Mutating a minibinder against Kosakonia Rhs

A tryptophan in a loop lends its broad aromatic ring to this site on the type IV secretion protein Rhs from Kosakonia, among a mix of nonpolar, polar and charged side chains. An 80-residue minibinder faces the site with two helices.

Target sequence: MTLSEEVKKKITDHYGTEVIVEDWGYIVDDLSKSFRWSGSKIQWSTVSGHEFRKLDGRYGDWLMQINAFISGGAASDAINTNGLFYYVNDSSLDFAVLMETSQFYSFLDYVINSIPQHHYFTDEKKRWCLVISSEGYIDFGYSNKNL

Starting binder: QKTKLQRLLLFFRIAIENGEEPSVDDARSAVYALEAAGHPLYDEISEEYEEYASENPDDPEVLARIQEIFRRIMAIVEAE

Predicted starting complex, target first:
């Protein structure tokens, strides 16, 4: 059983099978149209309303800082605007997640503690993106492009 | 129709389309994608990667070897 299959099982056991997006490639395609990219990463210097923070300390100290960043900035309002968010991992999962914002912080806790690499959160129209990198950066901002 | 490995590497397709040199992070992510896909070449490629992953990435020869590992994984993706 791969990591992706294990994680999918844990997510479905806790949140239900309906949160899984099996054919998830369109989410990345839409992100590639909504933001400018440098290599495989969003070019944050071009992102409207860009907020960022370098996460300090050991991995176990990150979740509190991430929660403070989200609640203390524009991300919390953006996440709550449509009632739903998408989650995509950049290399570790062969599926995406679509979930109600009421479960966002519970899900964030799980992915930050359980899944490596980069975590992308966005809405249906890809109007905003929140990224937490394995290198310890958190970035948030709005698309300059209309889809 | 995309293979499992191709789906796991969608973000890195963007990097290739931009013609940019892969980073150390890109290579690590591609090795993780091999593991997540359960790819038969994972053990061989990860062993080679680990040989260089502990060395100084500021050394241009170490960086070049790590970049070549990334390109090898992407060549596997193109062949599949």
């Amino acid at each position: 059983m791969t990591l992706s299959e294990e994680v999918k099982k844990k997510i479905t056991d806790h949140y239900g099978t309906e949160v899984i997006v099996e054919d998830w490639g369109y989410i990345v395609d839409d992100l590639s149209k909504s933001f400018r990219w440098s290599g495989s990463k969003i070019q944050w210097s071009t992102v409207s309303g860009h907020e960022f923070r370098k996460l300090d300390g050991r991995y176990g100290d990150w979740l509190m800082q991430i929660n403070a960043f989200i609640s203390g900035g524009a991300a919390s309002d953006a996440i709550n605007t449509n009632g739903l968010f998408y989650y995509v991992n950049d290399s570790s999962l062969d599926f995406a997640v679509l979930m109600e914002t009421s479960q966002f912080y519970s899900f964030l806790d799980y992915v930050i503690n359980s899944i490596p690499q980069h975590h992308y959160f966005t809405d249906e129209k890809k109007r905003w993106c929140l990224v937490i990198s394995s290198e310890g950066y958190i970035d948030f901002g709005y698309s300059n492009k209309n889809l | 129709q995309k293979t499992k490995l191709q789906r796991l590497l969608l973000f890195f397709r963007i990097a290739i389309e931009n013609g940019e040199e892969p980073s150390v992070d890109d290579a690590r992510s591609a090795v993780y994608a091999l593991e997540a896909a359960g790819h038969p070449l994972y053990d061989e490629i990860s062993e080679e990667y680990e040989e260089y992953a502990s060395e100084n990435p500021d050394d241009p020869e170490v960086l070049a070897r790590i970049q070549e590992i990334f390109r090898r994984i992407m060549a596997i993706v193109e062949a599949e």

All structures here are modeled, and the effects on binding are estimates that no experiment has tested. Each mutant is made from, and compared with, the working design, meaning the best binder so far. Mutations are always in the binder.

Suppose Phe11 to Lys, Asp25 to Tyr and Ala36 to Thr are introduced. What happens to binding? It is predicted to weaken greatly. Phe11, in helix 1, nestles among target Val28, Trp37, Val88, Asp90 and Tyr120. In helix 2, Asp25 pairs with target Lys41, and Ala36 touches target Ser92. The mutant cannot be placed reliably; burying a charge and removing a salt bridge are both plausible causes.

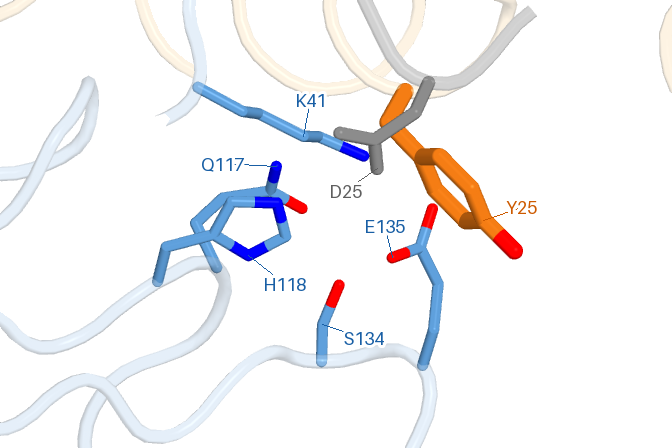
Asp25 to Tyr is overlaid on the earlier pose, with the old side chain gray, the new one orange and target residues, including Lys41, His118 and Glu135, blue. Each close-up shows one of several predicted models, with close polar atoms joined by dashes; some don't hold up in repeat predictions, and the text doesn't count them.

Should a mutant with Leu8 to Met and Arg28 to Asn take priority? There is no particular reason, as predicted binding is about the same. In helix 1, methionine keeps leucine's packing against target Leu93 and Asp94 and adds Ser92. In helix 2, the shorter Asn28 loses arginine's hydrogen bond to target Ser134. These effects may be small or may cancel, and neither mutation is kept.

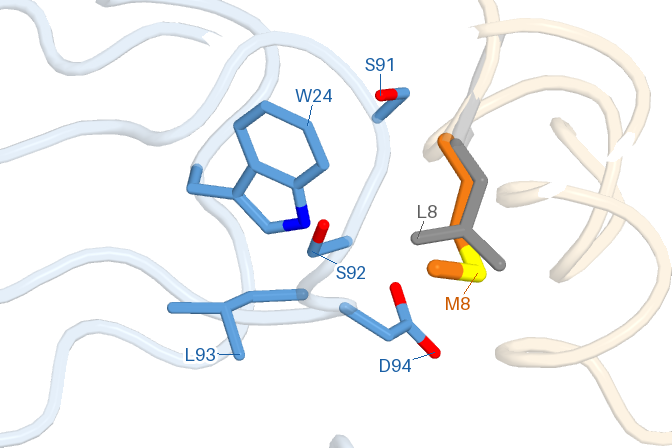
Leu8 to Met is shown beside target Ser92, Leu93 and Asp94.

What do Leu10 to Val and Phe11 to His do to affinity? They sharply reduce the predicted affinity, leaving the binder's position uncertain. Leu10, in helix 1, rests against target Trp24 and Val28. Valine is shorter than leucine, and histidine is smaller and more polar than phenylalanine, so both may cover this nonpolar surface poorly.

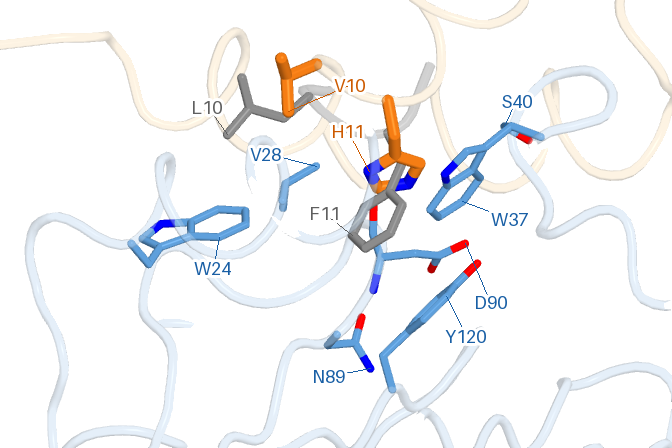
Leu10 to Val and Phe11 to His are overlaid on the earlier pose near target Trp24, Val28 and Trp37.

Is a colleague justified in thinking that Phe11 to Tyr with Tyr32 to Asp alters binding? Yes, modeled binding is far poorer, with no dependable pose. Tyrosine adds a hydroxyl that the pocket around Phe11 may not accommodate. Aspartate, meanwhile, removes the helix 2 ring that lies against target Pro116 and Gln117, so either mutation could be responsible.

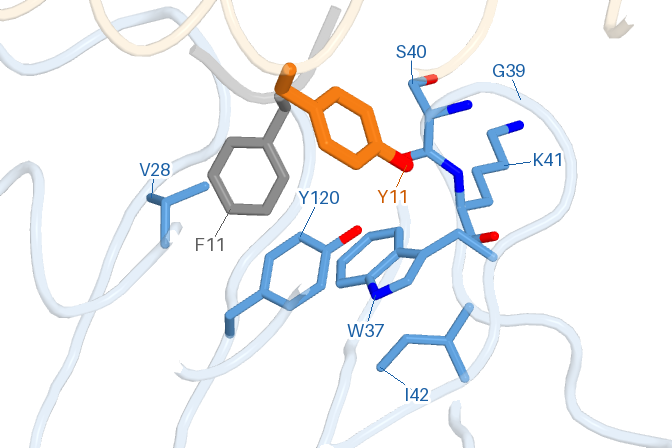
Phe11 to Tyr is overlaid on the earlier pose among target Val28, Trp37 and Tyr120.

Could Phe11 to Met, Ile14 to Ala and Glu35 to Ser give a tighter hold? No, a looser hold is expected, and no clear placement emerges. Methionine is nonpolar but lacks a flat ring, while alanine probably cannot match the reach of Ile14 from helix 1 to target Ser32 and Trp37. Glu35, in helix 2, only grazes target Thr2.

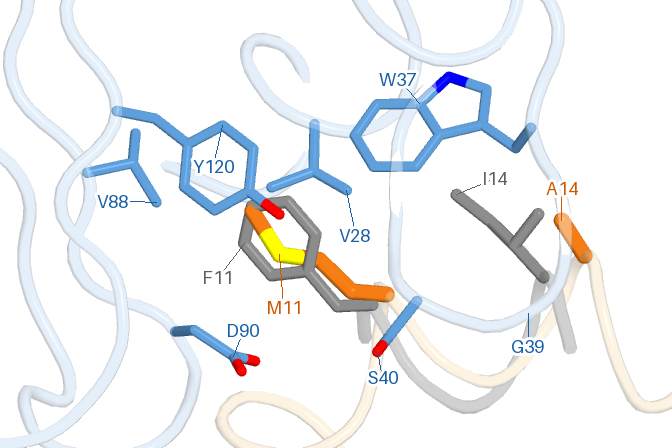
Phe11 to Met and Ile14 to Ala appear with target Val28, Trp37 and Tyr120.

Suppose the binder receives Leu8 to Met and Tyr32 to Phe. What follows? Predicted binding hardly changes, and the working design stands. Met8 again adds target Ser92 to its contacts. Phe32 retains target Pro116 and Gln117 and also meets Ser92, suggesting that the ring can do this packing without a hydroxyl.

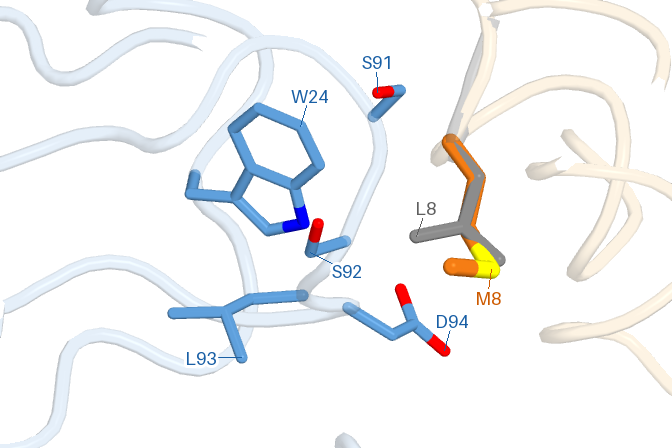
Leu8 to Met is shown with target Trp24 and Ser91 through Asp94.

Do Leu8 to Phe, Phe11 to Gln and Asn18 to Met deserve priority? No, computed binding falls steeply, and the new contacts are uncertain. All three sit in helix 1. Glutamine offers a polar amide to a largely nonpolar pocket, and Phe8 may crowd target Leu93 and Asp94. Asn18 only brushes target Trp37 and Gly39, so it has little contact to lose.

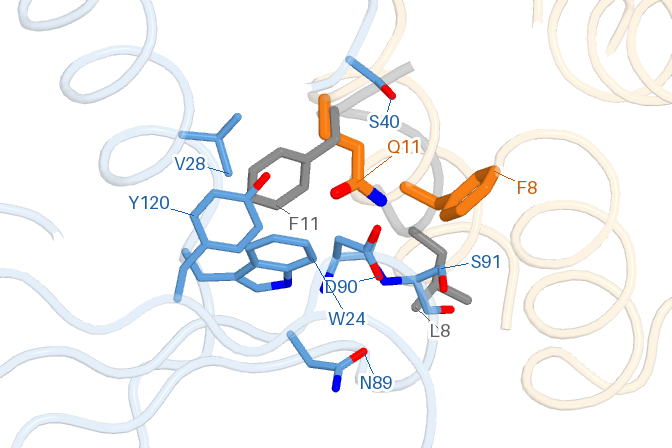
Phe11 to Gln and Leu8 to Phe are overlaid on the earlier pose near target Trp24, Asp90 and Tyr120.

How do Phe11 to Tyr and Ser29 to Ala affect affinity? The predicted affinity drops greatly, with no trustworthy pose. Alanine cannot form the hydrogen bond that Ser29, in helix 2, makes to target Gln117. A second setback with Tyr11 suggests that the pocket dislikes even an added hydroxyl, although neither mutant isolates it.

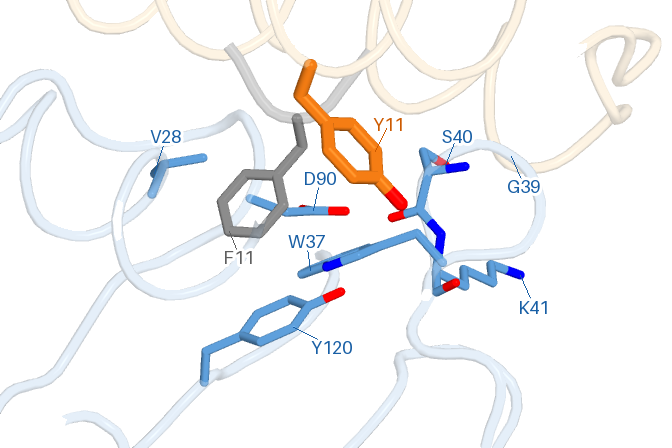
Phe11 to Tyr is overlaid on the earlier pose beside target Trp37, Asp90 and Tyr120.

A colleague expects Lys2 to Arg with Gly38 to Ala to shift binding. Does it? Yes, predicted binding is stronger, and this mutant becomes the working design. Both positions lie in loops. Lys2 has no lasting target contact, whereas Arg2 forms a salt bridge with target Asp23. Ala38 loses glycine's faint touch on target Thr2. Elsewhere, binder Phe11 gains target Ser40, and binder Asp25 stops packing against the like-charged target Glu135. The new bridge is a plausible, unisolated cause.

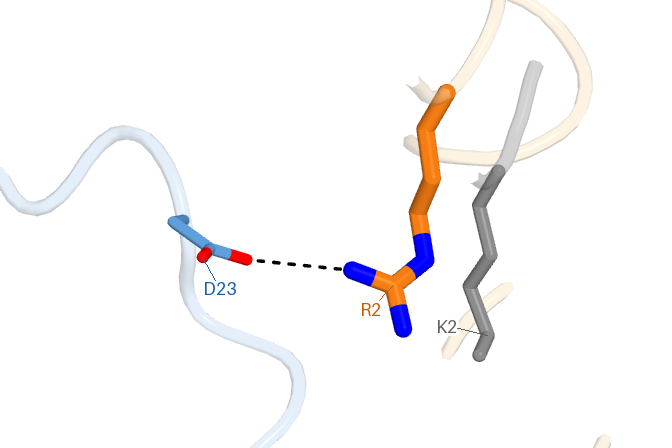
Lys2 to Arg is shown with target Asp23.

Could Leu10 to Ile and Asp25 to Pro tighten the hold? No, the modeled hold is far looser and the pose unresolved. Leu10 now lies against target Trp24 and Gly25, where isoleucine's different branching may fit badly. Proline can distort helix 2, and it replaces neither aspartate's salt bridge to target Lys41 nor its hydrogen bond to target His118.

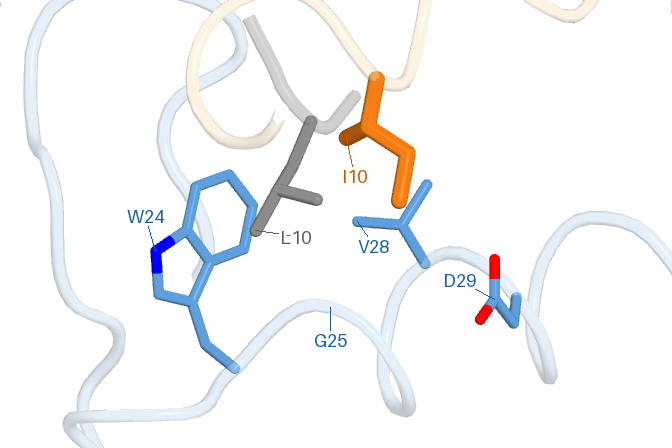
Leu10 to Ile appears beside target Trp24, Gly25 and Val28.

Suppose Ala15 to Tyr and Asp26 to Gln are made. How does binding respond? It is expected to weaken severely, with no convincing placement. Ala15, in helix 1, sits against target Gly39 and Ser40, probably leaving little room for a ring. Asp26, in helix 2, hydrogen bonds to that same serine, and the longer glutamine may spoil the geometry.

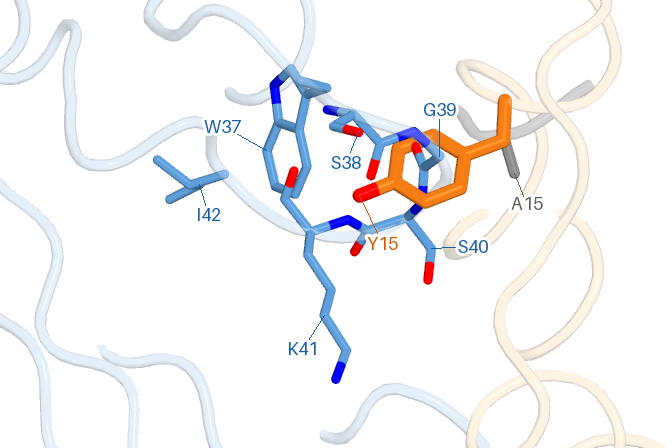
Ala15 to Tyr is overlaid on the earlier pose along target Trp37 through Ile42.

Should Arg2 to Asn with Arg7 to Leu be prioritized? No, predicted binding falls a long way, and the mutant's contacts cannot be assigned. Arg2 pairs with target Asp23, and Arg7, in helix 1, with target Asp94. Neutral replacements can form neither salt bridge, which likely explains the loss.

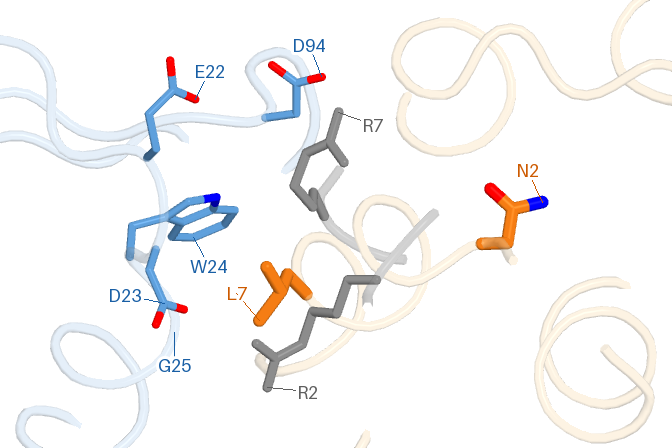
Arg2 to Asn and Arg7 to Leu appear with target Asp23, Trp24 and Asp94.

What do Phe11 to Gln and Ile14 to Phe do to affinity? They lower the computed affinity greatly, without a reliable pose. Glutamine again removes the ring from the pocket. A ring one turn farther along apparently does not compensate, and may crowd target Val28, Ser32 and Trp37, where isoleucine fits.

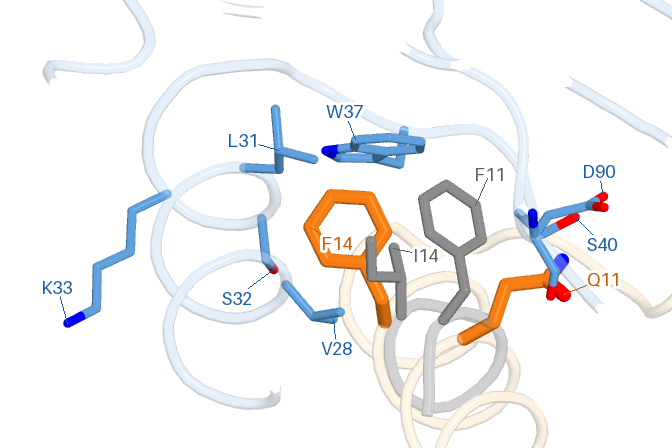
Phe11 to Gln and Ile14 to Phe are overlaid on the earlier pose near target Val28, Ser32 and Trp37.

Is it true, as a colleague thinks, that Leu10 to Ala with Glu20 to Gly makes a difference? Yes, predicted binding is much poorer and the placement doubtful. Alanine probably falls short of target Trp24 and Gly25. Glycine removes a loop side chain that hydrogen bonds to target Ser38 and the Gly39 backbone. This mutant alone cannot separate the two effects.

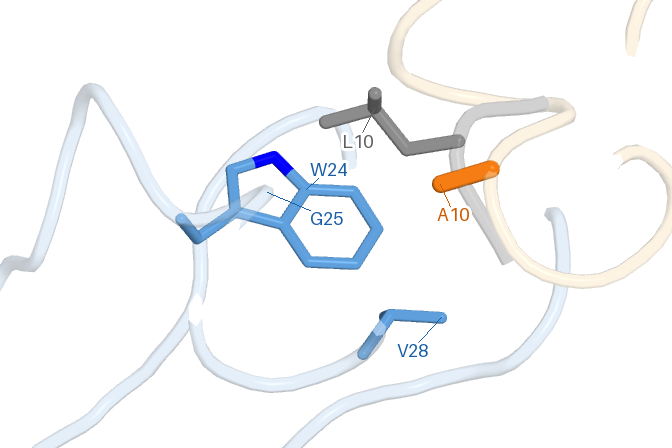
Leu10 to Ala is shown with target Trp24, Gly25 and Val28.

Could Leu8 to His, Phe12 to Leu and Glu55 to Gln give a tighter hold? Yes, a far tighter one is predicted, and all three enter the working design. His8 still packs against target Leu93 and Asp94, and adds hydrogen bonds to the target backbone at Ser91 and Leu93. In helix 1, Phe12 presses on target Ser40, Asp90 and Ser91, whereas Leu12 merely skims the first two. Loop position 55 has no lasting contact either way. Binder Phe11 gains target Trp24 and Val28, and binder Asp26 gains target Gly39, while binder Glu20 loses its bond to that glycine. The new hydrogen bonds and a better seated Phe11 may explain the gain, but no single mutation can be credited.

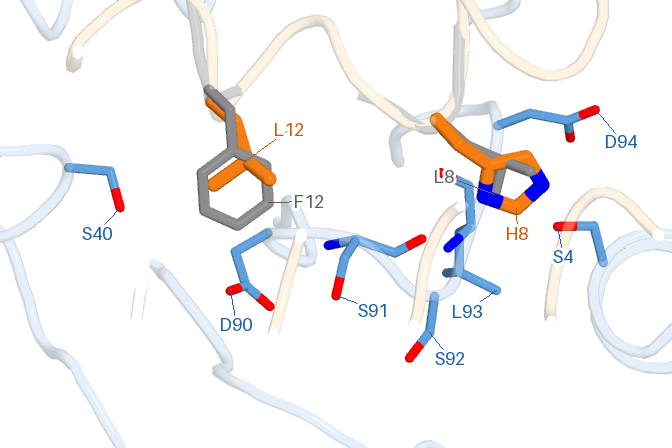
Leu8 to His and Phe12 to Leu appear with target Ser40 and Asp90 through Asp94.

Suppose Glu20 to Gly and Ala38 to Gly are introduced. What happens to binding? It is predicted to improve, and both are kept. Gly20 gives up glutamate's remaining contact with target Ser38, position 38 has no steady partner before or after, and binder Asp26 loses target Gly39. These contacts do not explain the gain. The result does cast suspicion on Leu10 to Ala in the earlier pairing with Gly20, although the background differs.

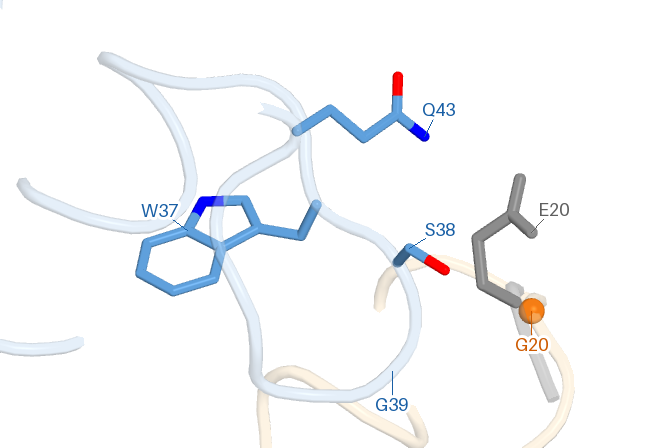
Glu20 to Gly is shown near target Trp37, Ser38 and Gly39.

This last mutant is the best overall, with a confidently modeled interface and far better predicted binding than the start. It carries Lys2 to Arg, Leu8 to His, Phe12 to Leu, Glu20 to Gly and Glu55 to Gln, with position 38 back to glycine.

Final binder: QRTKLQRHLLFLRIAIENGGEPSVDDARSAVYALEAAGHPLYDEISEEYEEYASQNPDDPEVLARIQEIFRRIMAIVEAE

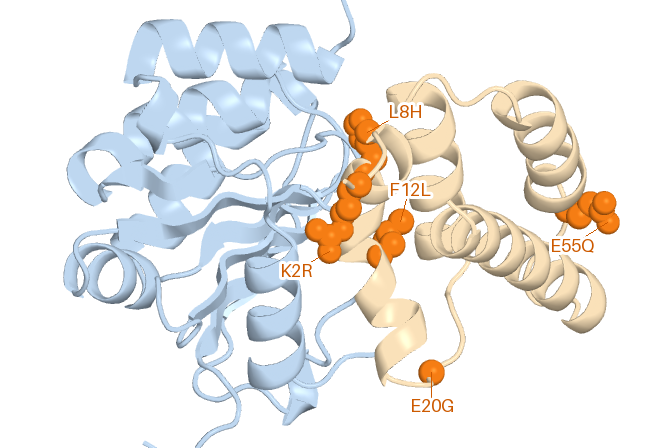
The whole final complex shows the target in pale blue, the binder in pale orange and side chains that differ from the start as orange spheres.

Against this target, the predictions favor a nonpolar face on helix 1: Phe11 in the pocket lined by target Trp24, Val28, Trp37, Val88 and Tyr120, flanked by binder Leu10, Ile14 and a small Ala15. They favor His8, which both packs and hydrogen bonds to the target backbone, together with a smaller Leu12. Around this core, binder Arg2 and Arg7 meet target Asp23 and Asp94, while binder Asp25 and Asp26 engage target Lys41, His118 and Ser40. Either tyrosine or phenylalanine appears to serve at binder position 32.

The predictions argue against replacing Phe11, trimming Leu10 or Ile14, enlarging Ala15, or removing those charged partners. Because every mutant combines mutations, each preference is an inference, and the case for keeping Phe11 is the best supported.